Designing a small helical binder for arsenate reductase

The binder covers a patch of helices and loops on arsenate reductase from Roseobacteraceae. This surface is rich in arginine and lysine, with a few acidic and nonpolar side chains among them. The binder has 77 residues and faces it mainly with its first and fourth helices.

Target sequence: MITLWHNPRCSKSRQTLGLIEQAKVDVTIRRYMDDAPTKAELLAASKALGLRPIDMMRTGEAKFKELNLSKTSSDDDLLRAMAEFPVLIERPIAFKGTAAIIGRPPEAIKPLWAGGASR

Starting binder: SSYEEKLEDLRMYQEDFADDLKRVDPSIELKDLENGPSPRVRRIMRKLYKTNPFFRKEYDEYMRLLKENFPEEYRRQ

In silico complex, binder last:
């Protein structure tokens, strides 16, 4: 079972979903723009990705600048910002068990069903 | 507005294509797509179009968006 944080308006997110469907892997879709992840869920995502909160964010997004966020912002501030403004979350993110991978490129998520997700 | 939504879509396509292009040429940045592609960027995009079915599908959708909503940008392609 894969959970996909999906934005259907994003081509990488659509491509990633297409790969999961081609592989005939069960997927649960979370439309995170309409069903925003909580701060706790975002912290768990950061850990599953093995990334600092800043590294799972769209730092080129206008909202990022509007909030005066930067690489020196605390992780807590970054997590709260993503929870309040889901547009800041990099997408898509595929989860299986305790592992997660950002689908950029989309094919990077293939280890989640091919047994290579430990990296 | 509907126009603002289409503009967001355009920028999301360009962001995603920039990622694809950087995998071929790491010096490419998002700004290299925002004013129409250079001949070098065009050559890389043509190669991706021929070899990557996902890129091809998304590029066709992007060109439809441009043709219908952003005629000046469409002409720059």
């Amino acid at each position: 079972m894969i959970t996909l944080w999906h934005n259907p308006r994003c081509s990488k997110s659509r491509q990633t979903l297409g790969l999961i469907e081609q592989a005939k892997v069960d997927v649960t879709i979370r439309r995170y723009m309409d069903d925003a992840p909580t701060k706790a869920e975002l912290l768990a995502a950061s850990k599953a990705l093995g990334l600092r909160p800043i590294d799972m964010m769209r730092t080129g997004e206008a909202k990022f600048k509007e909030l005066n966020l930067s690489k020196t912002s605390s992780d807590d501030d970054l997590l709260r910002a993503m929870a309040e403004f889901p547009v800041l979350i990099e997408r898509p993110i595929a989860f299986k068990g305790t592992a997660a991978i950002i689908g950029r490129p989309p094919e990077a998520i293939k280890p989640l069903w091919a047994g290579g997700a430990s990296r | 507005s509907s126009y603002e939504e289409k503009l967001e879509d355009l920028r999301m396509y360009q962001e995603d294509f920039a990622d694809d292009l950087k995998r071929v040429d790491p010096s490419i940045e998002l700004k290299d797509l925002e004013n129409g592609p250079s001949p070098r960027v065009r050559r890389i995009m043509r190669k991706l179009y021929k070899t990557n079915p996902f890129f091809r599908k998304e590029y066709d959708e992007y060109m439809r968006l441009l043709k219908e909503n952003f005629p000046e940008e469409y002409r720059r392609q």

Every structure and binding outcome here is a computed prediction, with no affinity measurement behind it. Each variant is made from the best design so far, called the reference, and compared with it. All swaps are in the binder.

Does A to V at position 18 make the binder bind the target better?

Result: No, predicted binding stays about the same. This residue of the first helix has no lasting contact with the target as alanine or as valine, so the added bulk seems to have nothing to act on. The starting design remains the reference.

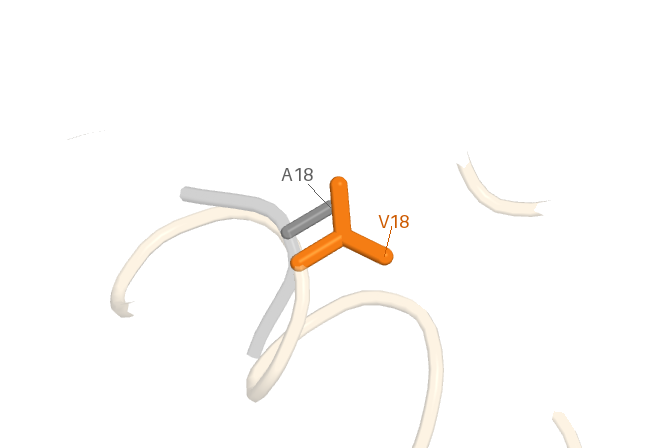
A to V at position 18, with no target residue near enough to draw; close-ups show the old side chain in gray, the new one in orange and target residues in blue. Only one of the repeated predictions is pictured each time, with dashes for its possible hydrogen bonds; the text counts only contacts that most of the models share.

Up, down or flat: how does D to S at position 9, together with Y to R at position 13, affect binding?

Result: Down, in the prediction. In the reference's first helix, D9 forms a salt bridge with the target's R9, and Y13 hydrogen bonds to the target's R14. The variant cannot be placed with confidence. Removing an acid and adding a base probably suits these arginines poorly, though the effects cannot be separated.

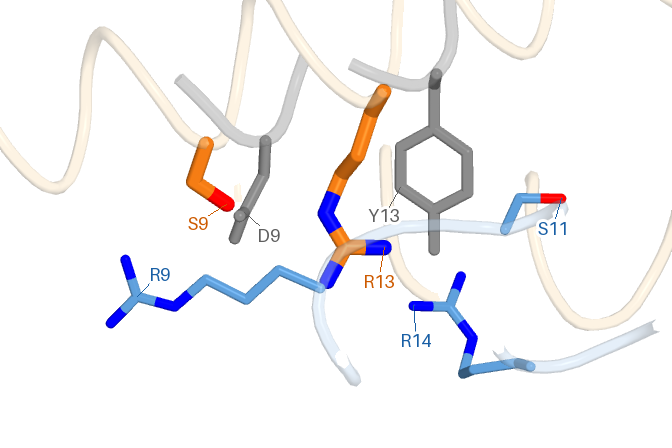
D to S at position 9 and Y to R at position 13, with target R9, S11 and R14.

Is the variant with D to I at position 20 likely to gain or lose affinity?

Result: It is predicted to lose affinity. D20, in the first helix, pairs with the target's K12. Isoleucine offers that lysine no charge, which may be why no reliable binding arrangement emerges.

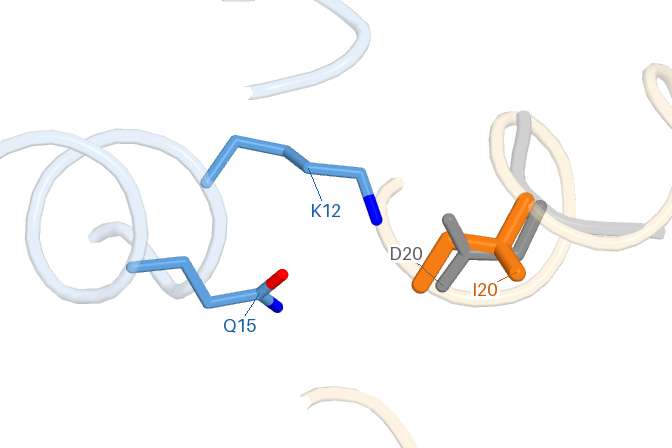
D to I at position 20, laid onto the reference pose, with target K12 and Q15.

Does R to K at position 42 improve binding?

Result: No, computed binding is about level. The swap keeps a positive charge in the third helix, where neither side chain steadily touches the target. The reference stays.

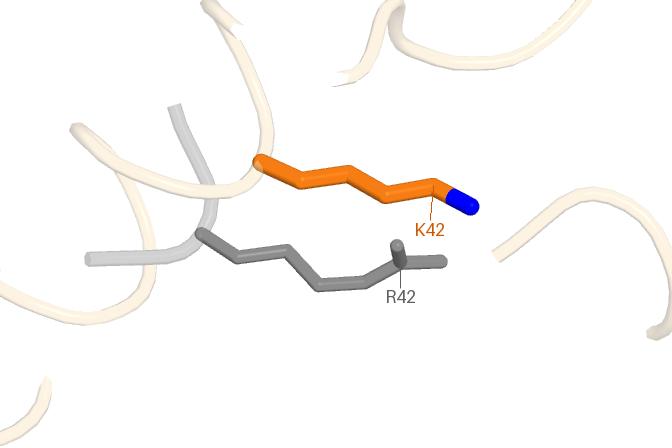
R to K at position 42, with no target residue near enough to draw.

Does binding go up, go down or stay flat with E to S at position 15 and E to Q at position 58?

Result: Roughly flat, as modelled. In the first helix, E15's salt bridges with target R58 and R91 give way to a serine hydrogen bond with target R58. In the fourth, the binder's Q58 still rests on target S11, but lets go of R14 and Q15 and hydrogen bonds to K12. Some contacts elsewhere fade too, including the binder's F54 against target L19. The new polar contacts may partly compensate, but neither swap is kept.

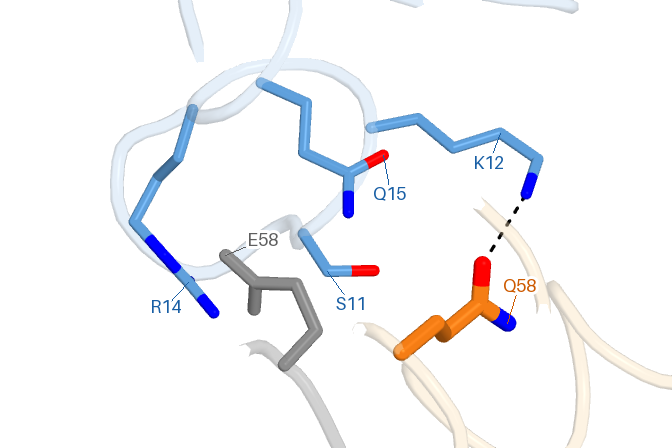
E to Q at position 58, with target S11, K12, R14 and Q15.

Should D to R at position 16 be expected to raise or lower affinity?

Result: Predicted affinity falls sharply. D16 sits in the middle of the first helix's contact face, nestling against target S11 and K12, hydrogen bonding to their backbone and pairing with target R104. Arginine is longer and oppositely charged, so it probably both crowds and repels this site. The variant has no trustworthy pose.

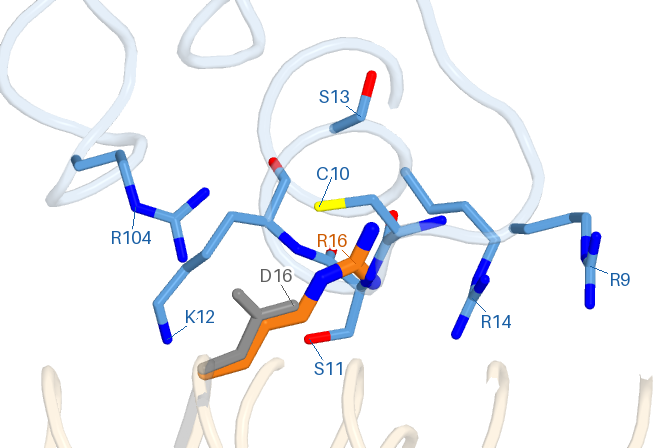
D to R at position 16, laid onto the reference pose, with target R9 through R14 and R104.

Does D to L at position 16 make for a better binder?

Result: No, it is predicted to bind much worse, again without a dependable pose. Leucine is closer to aspartate in size and carries no charge, so repulsion alone cannot explain this position. Its side chain can neither accept hydrogen bonds nor pair with target R104, which suggests that these polar interactions matter.

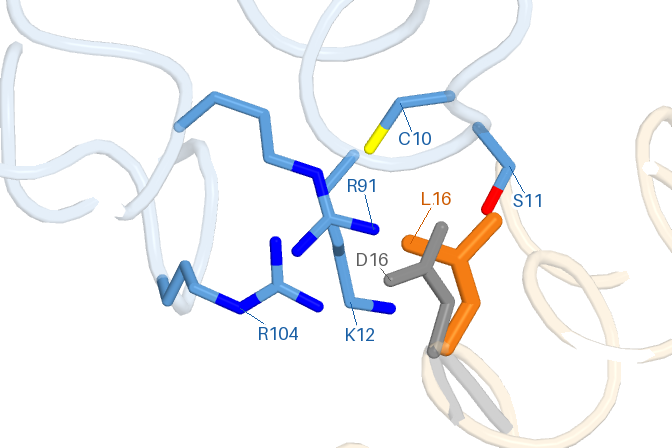
D to L at position 16, laid onto the reference pose, with target C10, S11, K12, R91 and R104.

Which way does D to Y at position 20 move binding: up, down or neither?

Result: Far down, by prediction. The acid that meets target K12 is gone, and the variant's placement is uncertain. The drop exceeds that with isoleucine, perhaps because a large ring is harder to accommodate.

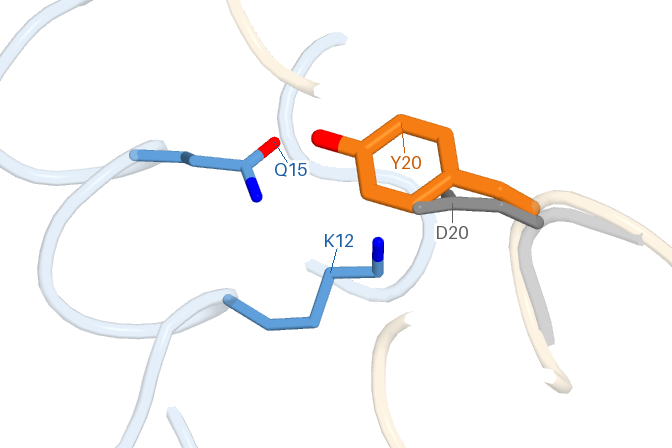
D to Y at position 20, laid onto the reference pose, with target K12 and Q15.

Is affinity likely to be gained or lost with E to D at position 15 and R to H at position 23?

Result: Likely neither; predicted affinity holds. D15 keeps the salt bridges to target R58 and R91 and adds R104, but lies near the like-charged target E90. Further along the first helix, R23 packs against target P105 and pairs with E107, whereas histidine only grazes P105. The binder's E58 also switches from target R14 to K12. Gains and losses may cancel, and the reference is unchanged.

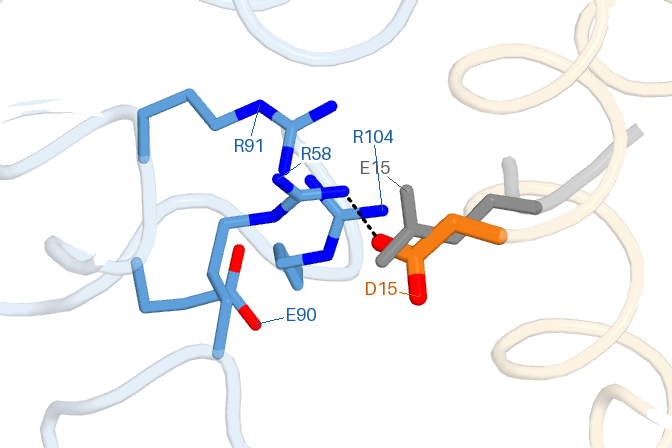
E to D at position 15, with target R58, E90, R91 and R104.

Does E to W at position 15, along with D to E at position 16, strengthen binding?

Result: No, computed binding is worse, and no convincing pose is found. Tryptophan puts an uncharged ring where an acid met target R58 and R91. Glutamate keeps the charge at position 16 but may be too long for the snug site by target S11 and K12. Either or both could be responsible.

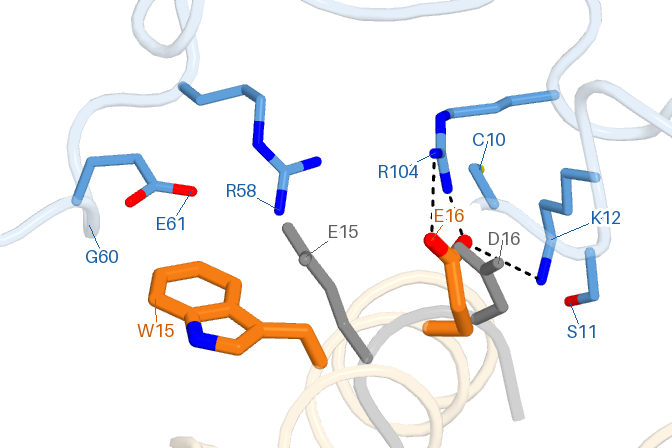
E to W at position 15 and D to E at position 16, with target residues including S11, K12, R58 and R104.

Up, down or flat for D to P at position 20?

Result: The prediction is down, with no settled position on the target. Like the other replacements here, proline gives up the salt bridge with target K12. It also tends to disrupt helices, which could add to the cost.

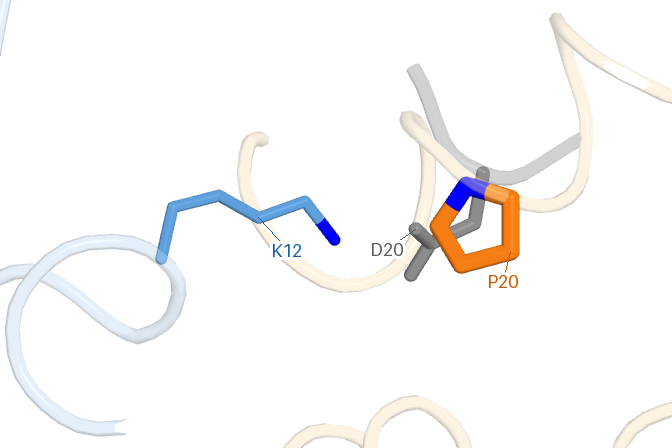
D to P at position 20, laid onto the reference pose, with target K12.

Would L to F at position 65 and E to K at position 68 be likely to gain or lose affinity?

Result: A large gain is predicted. Both sit in the fourth helix, and neither has steady contact with the target before or after. Elsewhere, the binder's F54 gains a backbone hydrogen bond with target Q15, while Y13 releases target R14 and D16 releases target S11. Like charges also draw close: the binder's D19 to target E90, and its R23 to target K12. These mixed shifts do not explain the gain. An effect on the binder's own fold is possible, and neither swap can be credited alone. This variant becomes the reference.

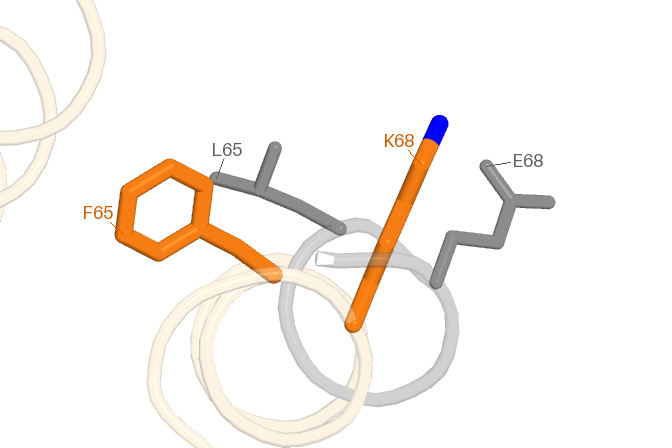
L to F at position 65 and E to K at position 68, with no target residue near enough to draw.

Does D to W at position 20 help the binder bind?

Result: No, predicted binding is far worse. D20 still pairs with target K12 in the new reference, and the tryptophan variant cannot be positioned reliably. As with tyrosine, lost charge and added bulk plausibly combine.

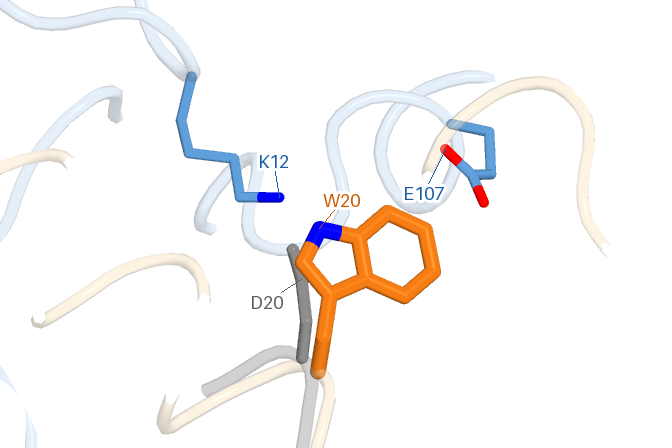
D to W at position 20, with target K12 and E107.

Does F to Y at position 54 send binding up, send it down or leave it flat?

Result: Down, as computed. F54, in the fourth helix, lies against target Q15 and L19. Tyrosine keeps only the packing against Q15, losing L19 and the backbone hydrogen bond. The added hydroxyl may suit this partly nonpolar spot poorly. The binder's R23 pairs with target E107 again and the like-charge encounters ease, but evidently not enough to compensate.

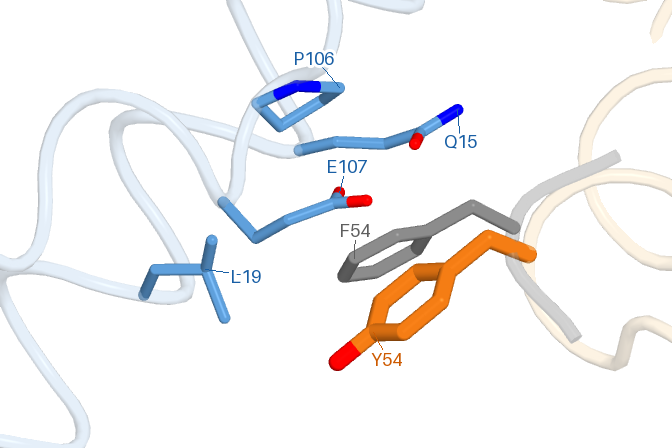
F to Y at position 54, with target Q15, L19, P106 and E107.

Is a gain or a loss of affinity more likely with D to Y at position 19?

Result: A large loss is predicted. D19, in the first helix, forms a salt bridge with target R104 while sitting near target E90. Tyrosine would remove that repulsion, yet the variant finds no secure pose. The salt bridge probably outweighs the repulsion, or the ring does not fit.

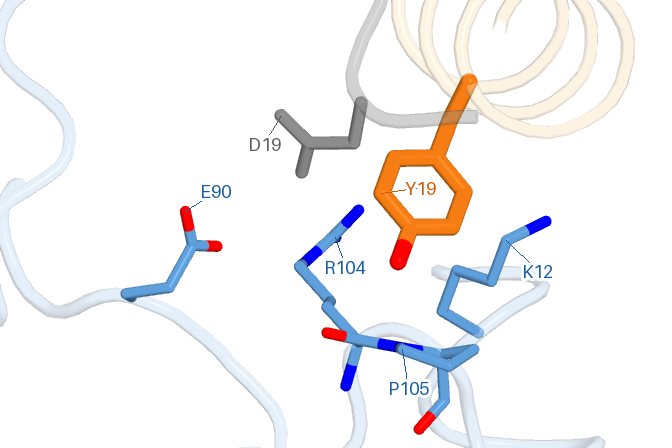
D to Y at position 19, with target K12, E90, R104 and P105.

Does K to Q at position 57 give better binding?

Result: Yes, predicted binding goes up. K57, in the fourth helix, only brushes target Q15, whereas glutamine hydrogen bonds to it. An amide can both donate and accept hydrogen bonds, making it a natural partner for another glutamine. Shedding a positive charge near a basic surface may also help. This variant is the new reference, keeping F65 and K68.

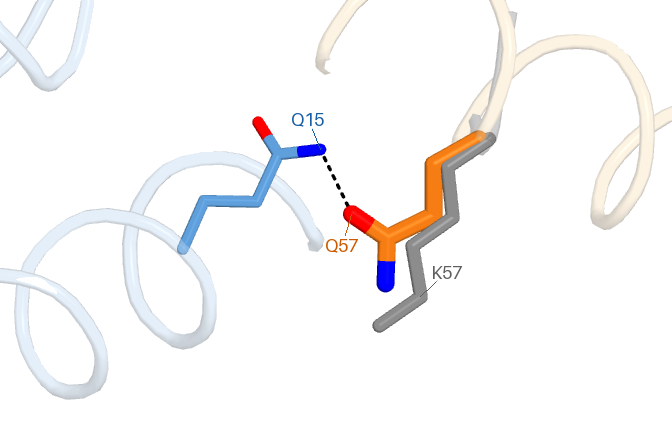
K to Q at position 57, with target Q15.

With Q57 in place, is binding up, down or flat after F to Y at position 54?

Result: Steeply down in the model. F54 now packs against target P106 as well as Q15 and L19. Tyrosine keeps its contacts with Q15 and L19 but loses P106. The binder's Q57 also loses its hydrogen bond to target Q15, and its E8 loses the salt bridge to target R9. The details differ from the earlier tyrosine variant, but both suggest that the hydroxyl disturbs the ring's fit.

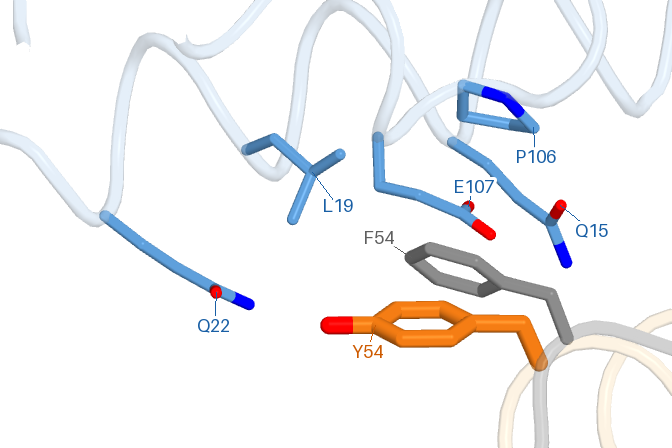
F to Y at position 54, with target Q15, L19, Q22, P106 and E107.

Are E to D at position 15 and E to D at position 61 together likely to win or lose affinity?

Result: They are predicted to lose a great deal. D15 again pairs with target R58, R91 and R104, close to E90. In the fourth helix, E61 forms a salt bridge with target R14, which the shorter aspartate hardly reaches. The binder's D16 regains a hydrogen bond to target S11, with no net benefit. Since D15 was tolerated earlier, suspicion falls on position 61, but that was a different background and no variant isolates either swap.

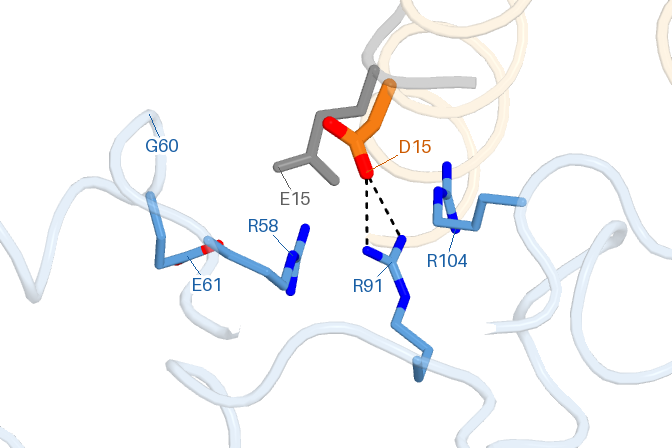
E to D at position 15, with target R58, G60, E61, R91 and R104.

Does E to K at position 15 make the binder bind better?

Result: No, it is expected to bind far worse. Lysine pairs with target E90 and packs against target R58, but forfeits the salt bridges with R58 and R91 and puts positive charge near R58 and R104. Since an earlier variant with neutral serine here held level, repulsion is a likelier cause than the missing acid alone.

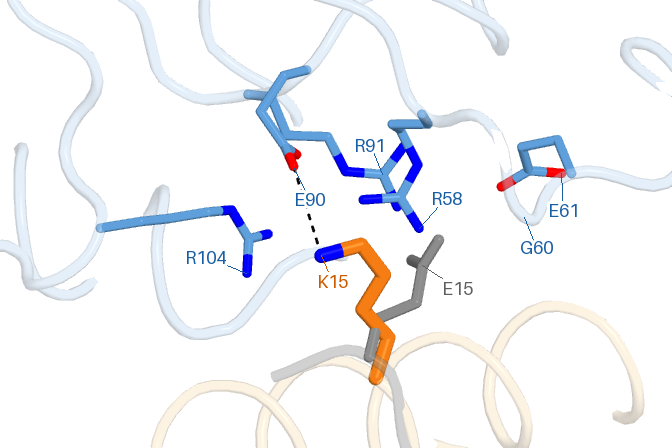
E to K at position 15, with target R58, G60, E61, E90, R91 and R104.

The best design overall carries L to F at position 65, E to K at position 68 and K to Q at position 57. It is predicted to bind far better than the starting design, with a confidently modelled interface.

Final binder: SSYEEKLEDLRMYQEDFADDLKRVDPSIELKDLENGPSPRVRRIMRKLYKTNPFFRQEYDEYMRFLKKNFPEEYRRQ

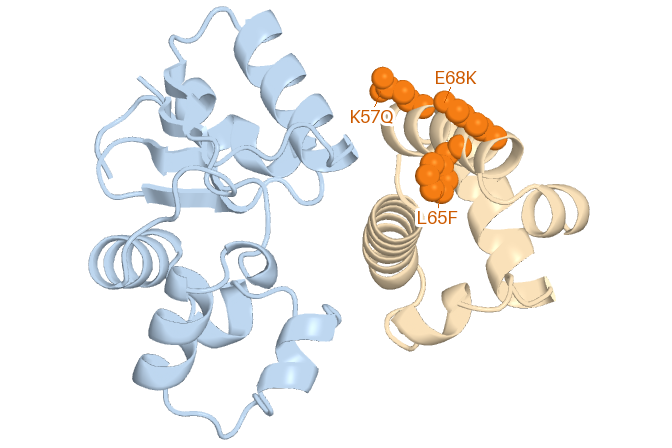
The final complex, with the target in pale blue, the binder in pale orange and the side chains that differ from the start as orange spheres.

For this target, the predictions favor an acidic face on the binder's first helix. D16 and D19 meet target R104, D20 meets target K12, and every variant that replaces one of these aspartates fares worse. The binder's E8 and D9 pair with target R9, though neither is tested alone. Position 15, facing target R58 and R91, looks more flexible: glutamate is retained, and serine and aspartate each appear in a variant that holds level.

On the fourth helix, the predictions favor phenylalanine at 54 against target Q15, L19 and P106, glutamine at 57 to hydrogen bond with Q15, and probably a full-length glutamate at 61 to reach target R14. F65 and K68 are favored as a pair, although direct contacts do not account for their benefit.

The predictions argue against positive charge at binder positions 15 and 16, leucine at 16, aromatic rings at 19 and 20, isoleucine or proline at 20, and even the small addition of a hydroxyl to the ring at 54.